Mutating a nanobody against a Pectinatus DUF1659 domain-containing protein

The DUF1659 target: MAATKTEQSTKLIVKVQTGLTASGEPKFSQRNFASINAAATDDSLLSAGNALGALQEYPVGAVMRQDVCTLSEA

The starting nanobody and first template, numbered sequentially: EVQLVESGGGLVQPGGSLRLSCAASGVTGSIIEMGWFRQAPGKGREFVATHQLLRFRDRTNYADSVKGRFTISRDNAGNSVYLQMNSLRAEDTAVYYCLFYLQLPGYSLSVKVYWGQGTQVTVSS

Co-folded model of the target and the binder:
Amino acid sequence: MAATKTEQSTKLIVKVQTGLTASGEPKFSQRNFASINAAATDDSLLSAGNALGALQEYPVGAVMRQDVCTLSEA
Amino acid sequence: EVQLVESGGGLVQPGGSLRLSCAASGVTGSIIEMGWFRQAPGKGREFVATHQLLRFRDRTNYADSVKGRFTISRDNAGNSVYLQMNSLRAEDTAVYYCLFYLQLPGYSLSVKVYWGQGTQVTVSS
């Protein structure tokens, strides 16, 4: 029995470092970019995330990819 | 290894001034924010002032209780932070801690806040 992936959705996540909390702990915010082509390579998404981060003032902490799909029998 | 060297604390009369200094050595990666918190006896550590390094500008942040009296600054090399404290009040008596918030080299979200050992500021007549 072989499993297949269906209904894949992909989003690009850019986490930025917005400062410190009142208690002195690191603070982050994230921006989500939905409806990304599932065939996009990790290299291209990293480049895009860093380019998007360069358009705003907070330092980029991470560029992330989230893929969600349905697993089913082939 | 990151090391923070604080100086400038002491005893001062109300209305007086002090200048705190904190020098960081061994800094790796990039500095995101630097500044000062303080802790009065029997109280929690509280925010005083920070200097935040942003892509297109720097931003200074102050607690309401110190606005207009305290001024945060940094040297051009960025490894030292200063707090000019004017018009000091008894309520400003505390141990003052410098901090440096760094993004470390390596993997994403590798960050750390480094704290100094603290310097005592006492405002008393």

Every structure and outcome described here is computed, not measured.

What do L54I and R55P do in CDR2? Prediction: they greatly destabilize the complex, leaving no reliable pose. Leu54 lies against target Glu57 and Tyr58, while Arg55 hydrogen-bonds to the backbone of target Gly53, Gln56 and Glu57. Proline lacks both the guanidinium and the backbone NH, so it probably cannot maintain this network.

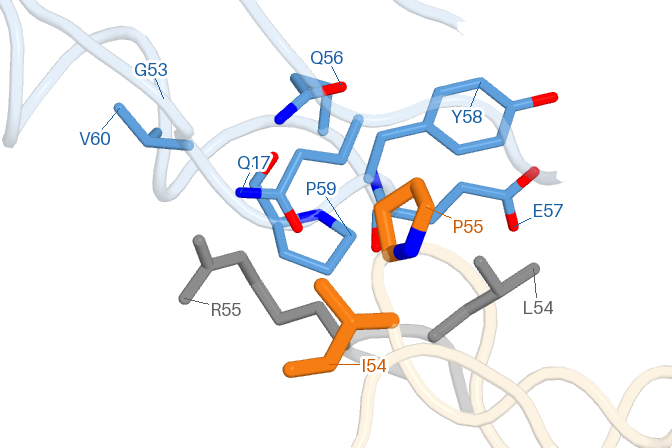
R55P and L54I, overlaid on the template's pose, near target Gln56, Glu57 and Tyr58, with old side chains gray, new ones orange and target residues blue. These views use one predicted model apiece and draw its polar contacts as dashes; a bond that most other predictions lack is treated as absent in the text.

How does a mutant with Q52Y in CDR2 and Q103Y in CDR3 fare? Prediction: it is far inferior by the score and cannot be confidently placed. Gln52 hydrogen-bonds to the target's Thr18 backbone and Gln103 to target Gln17; rigid rings may not reproduce those bonds.

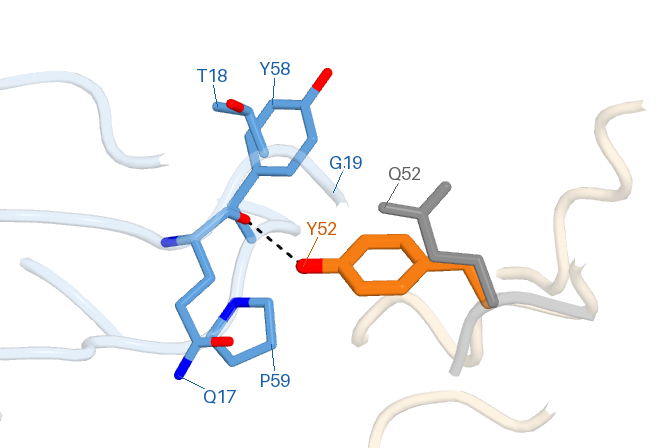
Q52Y near target Gln17, Thr18 and Gly19.

What about L53E in CDR2 with Q103F? Prediction: modelled binding is sharply diminished, again without a dependable pose. Leu53 only grazes target Pro59, but glutamate brings charge there, and phenylalanine cannot form Gln103's hydrogen bond. Either could be responsible.

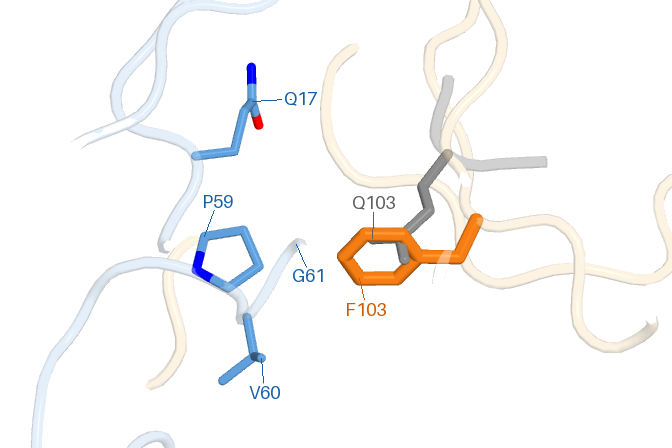
Q103F near target Gln17, Pro59 and Val60.

What follows from F56Y in CDR2 and Y101L in CDR3? Prediction: the mutant is about level with the template, which stays. Tyr56 keeps Phe56's contact with target Glu57, loses Gln56 and hydrogen-bonds to the target's Ala54 backbone. Leu101 retains target Pro26 but trades Leu20 for Gln17. Gains and losses seem to balance.

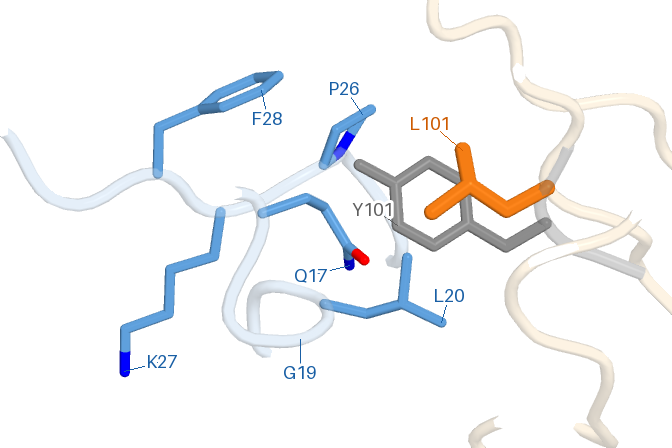
Y101L near target Gln17, Leu20 and Pro26.

And F56R with Y101D? Prediction: the complex is severely destabilized and its pose uncertain. Charges replace the rings resting on target Gln56 and Glu57 and on Leu20 and Pro26. Aspartate is likely a poor partner for the latter, nonpolar pair.

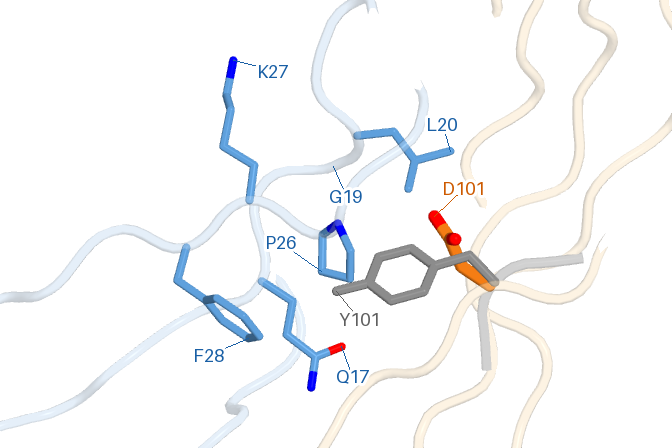
Y101D, overlaid on the template's pose, near target Leu20 and Pro26.

What is the effect of Y101P and L104R in CDR3? Prediction: the mutant is inferior by the score. Pro101 keeps target Leu20 but loses Pro26, and binder Gln103 lets go of target Gln17. Neither residue at 104 makes a lasting contact. Proline may be too short or may distort the loop.

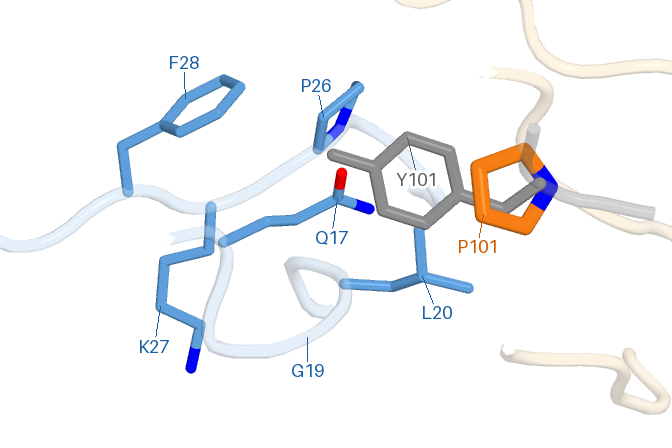
Y101P near target Leu20 and Pro26.

How do R57Y in CDR2 and L109Y in CDR3 compare? Prediction: modelled binding is essentially unchanged, and neither is kept. Tyr57 replaces a salt bridge to target Glu57 with a hydrogen bond and packing. Tyr109 keeps target Gly61 and Ala62 but loses Phe28 and the backbone bond to Gly61. Both positions appear tolerant.

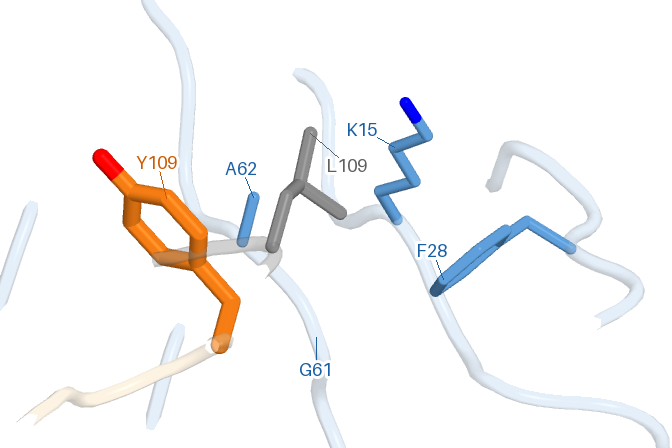
L109Y near target Phe28, Gly61 and Ala62.

What happens with Y101L, L109G and V111F, all in CDR3? Prediction: they stabilize the complex, and this mutant becomes the template. Gly109 gives up leucine's contacts, but Phe111 reaches target Gln17, Phe28 and Gly61, where valine met Pro26 and Phe28. Leu101 meets target Gln17 and Pro26, and binder Glu33 gains a hydrogen bond to Gln17. The ring plausibly takes over Leu109's role, though no mutation is tested alone.

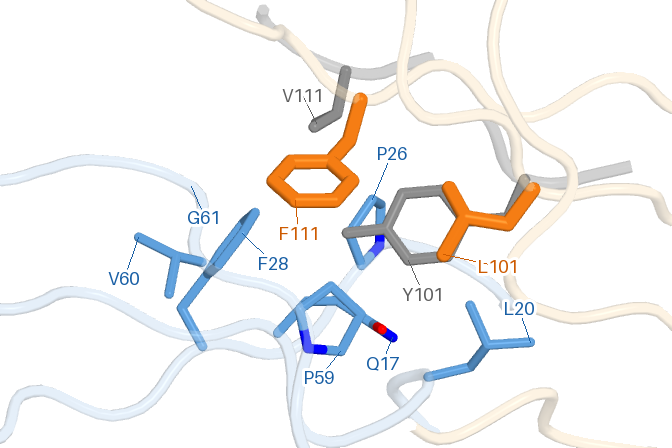
V111F and Y101L near target Gln17, Pro26, Phe28 and Gly61.

Where does L54I lead when paired with R55L? Prediction: the mutant is far inferior by the score, with no trustworthy pose. Leucine has a backbone NH but lacks arginine's polar tip for the target's Gln56 backbone. Since both mutants at 55 also carry L54I, the branched isoleucine could equally be the cause.

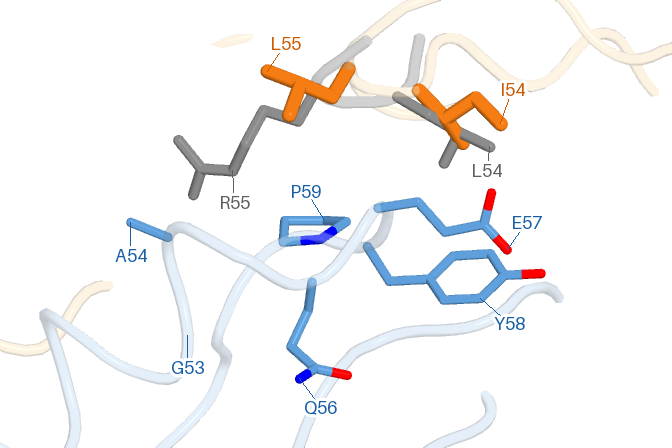
R55L and L54I near target Gln56, Glu57 and Tyr58.

What do F56L and the CDR3 mutation L99D do? Prediction: they strongly diminish modelled binding. Leu56 loses the ring's contacts with target Leu55, Gln56 and Glu57. Asp99 merely brushes target Leu20, whereas leucine covered Leu20 and Gly24, a surface that presumably disfavors charge.

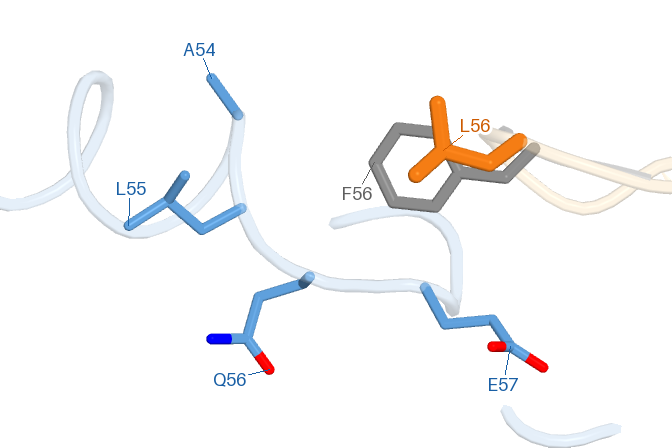
F56L near target Leu55, Gln56 and Glu57.

How about I32T in CDR1 with S108L in CDR3? Prediction: the pair is expected to boost binding, and both enter the template. Thr32 keeps target Pro59 and turns a packing contact with Gln17 into a hydrogen bond. Leu108 settles against target Gly61 and Ala62, where serine hardly reached Gly61. Both residues seem better matched to their neighbors.

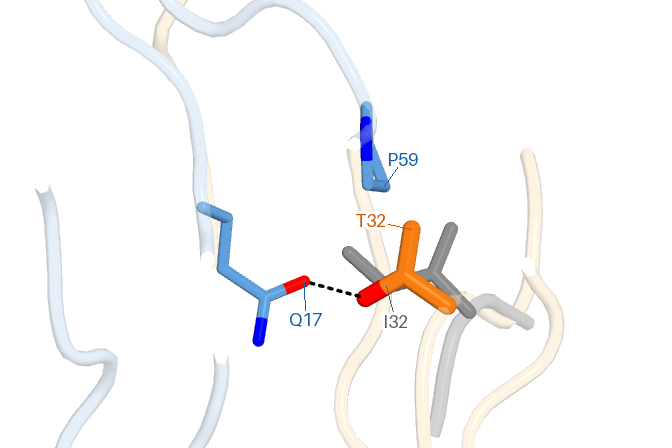
I32T near target Gln17 and Pro59.

What comes of S110P and V113T in CDR3? Prediction: the mutant is superior by the score and becomes the template. Thr113 exchanges valine's contact with target Pro26 for a hydrogen bond to the Gly24 backbone. Pro110, like serine, makes no persistent contact, but might stiffen the loop.

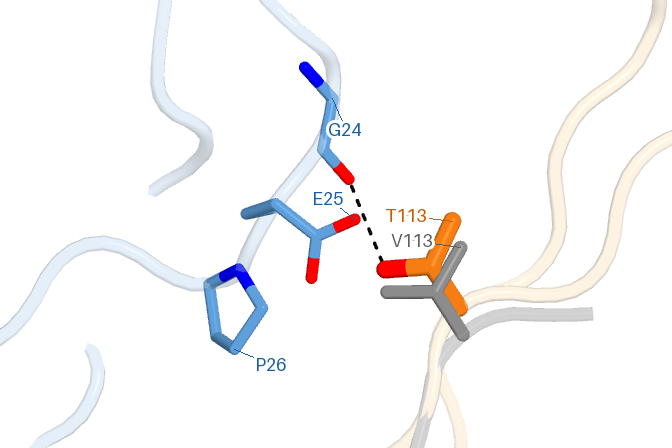
V113T near target Gly24, Glu25 and Pro26.

What results from T50K in CDR2 with L99W and L108G? Prediction: the complex is greatly destabilized. Gly108 all but abandons target Val60, Gly61 and Ala62, and residue 50 stays marginal. Trp99 keeps target Leu20 but loses Gly24, while binder Glu33 and Leu101 lose Leu20, suggesting crowding.

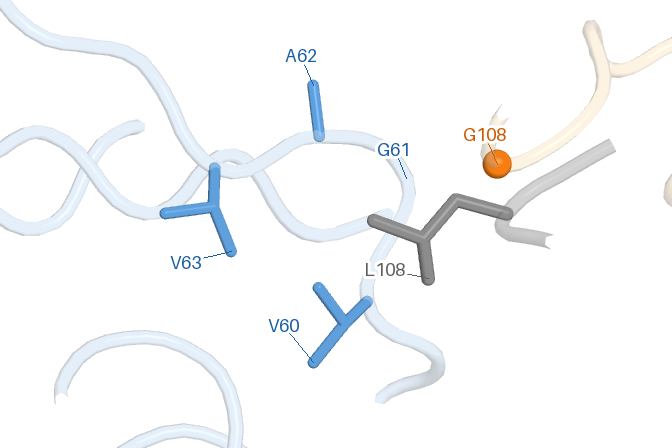
L108G near target Val60, Gly61 and Ala62.

How does E33R in CDR1 fare with F111G? Prediction: it is far inferior by the score, and no convincing pose emerges. Arginine reverses the charge of a residue hydrogen-bonded to target Gln17. Glycine removes a ring that now spans target Gln17, Pro26, Phe28, Pro59 and Gly61, probably leaving a cavity.

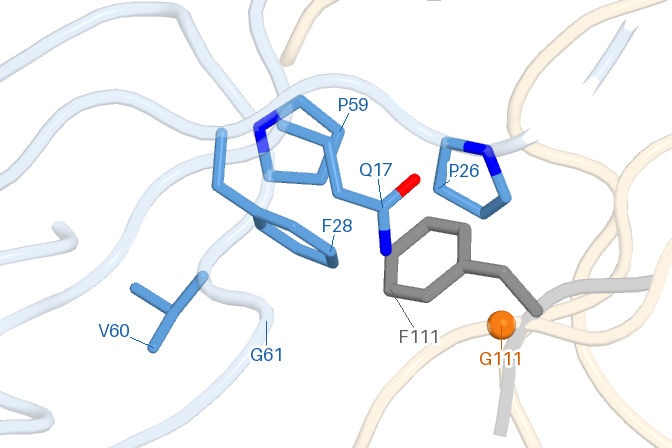
F111G near target Pro26, Phe28 and Pro59.

What about Q103K and Y107F in CDR3? Prediction: modelled binding is diminished. In the current template, Gln103 hydrogen-bonds to the target's Val60 backbone, which lysine only skims. Tyr107 contacts target Leu46 and hydrogen-bonds to Asn50, whereas Phe107 holds neither, hinting that the hydroxyl anchors the ring.

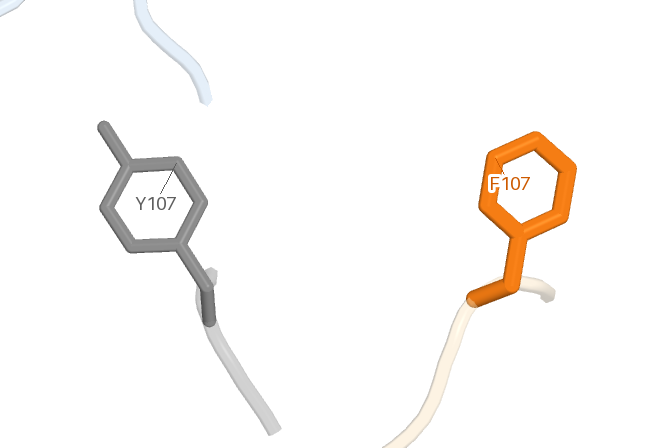
Y107F, with the old binder overlaid on the new pose and no target residue close enough to draw.

What do T32Y, E33V and Y107I do together? Prediction: they destabilize the complex. Tyr32 keeps target Pro59 and Val33 keeps target Leu20, but neither hydrogen-bonds to Gln17. Ile107 leaves target Leu46 and Asn50. Packing alone apparently cannot replace these polar contacts.

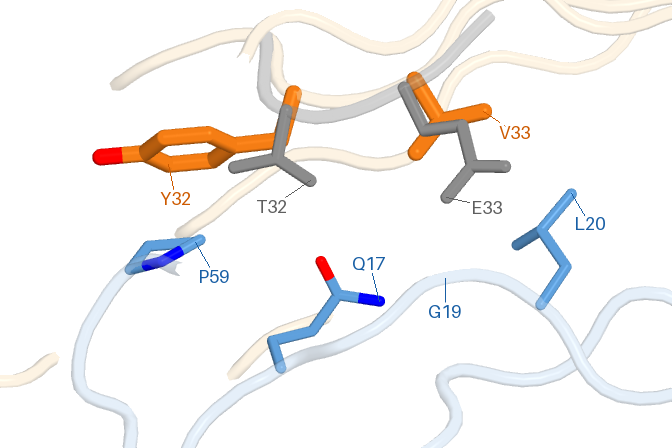
E33V and T32Y near target Gln17, Leu20 and Pro59.

How does a mutant carrying F56S, Q103F and L108I compare? Prediction: it is much inferior by the score. Ser56 retains only a faint contact with target Glu57. Phe103 rests on target Gly61 without the Val60 bond, and Ile108 disengages, suggesting that shape matters there as well as hydrophobicity.

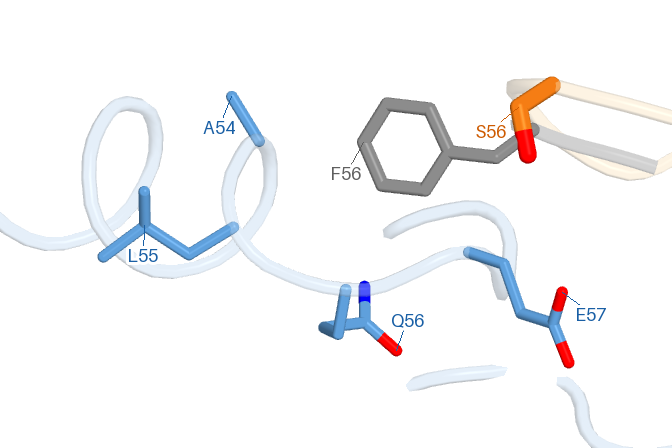
F56S near target Leu55, Gln56 and Glu57.

What follows from F56Q, L99I and Q103V? Prediction: modelled binding is greatly diminished. Ile99 preserves leucine's contacts with target Leu20 and Gly24, so the other mutations are likelier causes. Binder Gln56 makes no stable contact, Val103 touches target Gly61 but loses the Val60 bond, and binder Tyr107 releases target Asn50.

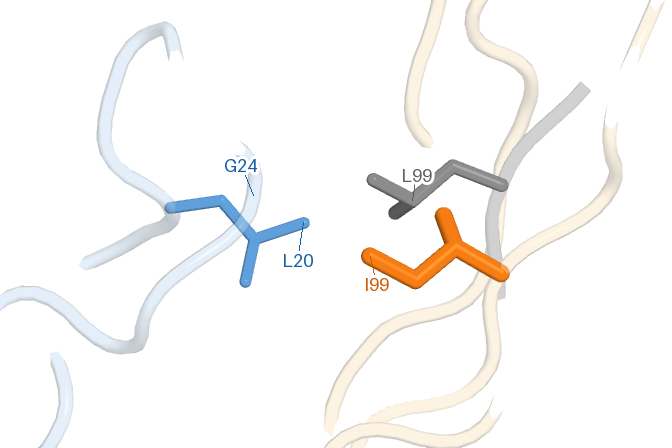
L99I near target Leu20 and Gly24.

What is the effect of Q52I with L101T? Prediction: the complex is strongly destabilized. Ile52 cannot make glutamine's hydrogen bond to the target's Thr18 backbone. Thr101 scarcely reaches target Gln17, Leu20 and Pro26, probably because it is shorter than leucine.

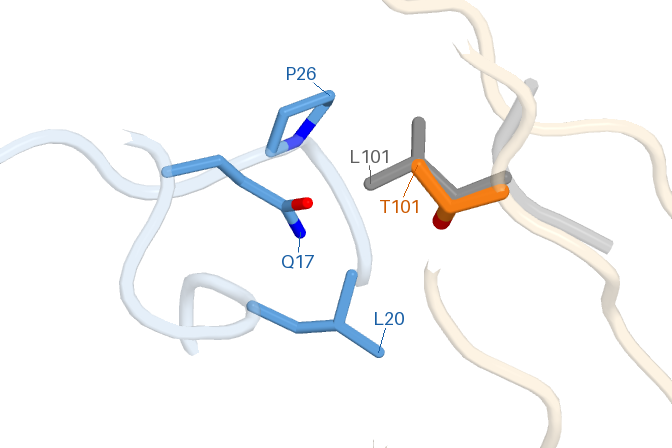
L101T near target Gln17, Leu20 and Pro26.

The best design carries I32T, Y101L, S108L, L109G, S110P, V111F and V113T. It is far superior to the start by the score, and its predicted interface is confident.

Its sequence: EVQLVESGGGLVQPGGSLRLSCAASGVTGSITEMGWFRQAPGKGREFVATHQLLRFRDRTNYADSVKGRFTISRDNAGNSVYLQMNSLRAEDTAVYYCLFLLQLPGYLGPFKTYWGQGTQVTVSS

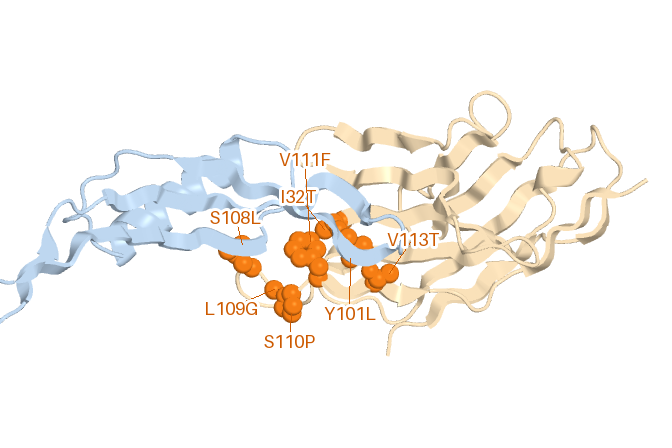
The final complex, with the target pale blue, the binder pale orange and side chains that differ from the start as orange spheres.

What does this target want from a binder? Because mutations come in groups, individual preferences are inferences. The predictions favor nonpolar cover for the target's strands: leucines at binder positions 99 and 101 around target Leu20, Phe111 across Pro26, Phe28 and Pro59, and Leu108 along Val60 to Ala62.

They also favor hydrogen-bonding side chains: binder Thr32 and Glu33 for target Gln17, Tyr107 for Asn50, and Gln52, Gln103 and Thr113 for the backbone of Thr18, Val60 and Gly24, respectively. Around target Glu57, they favor keeping binder Leu54 and Arg55, with an aromatic ring at 56. Binder Arg57 and Arg59 form salt bridges to that glutamate, although 57 also accepts tyrosine.

The changes to avoid, by these predictions, are charge or a poor fit at binder positions 99 and 101, shrinking 108 or 111, losing the ring at 56, and replacing the glutamines at 52 and 103.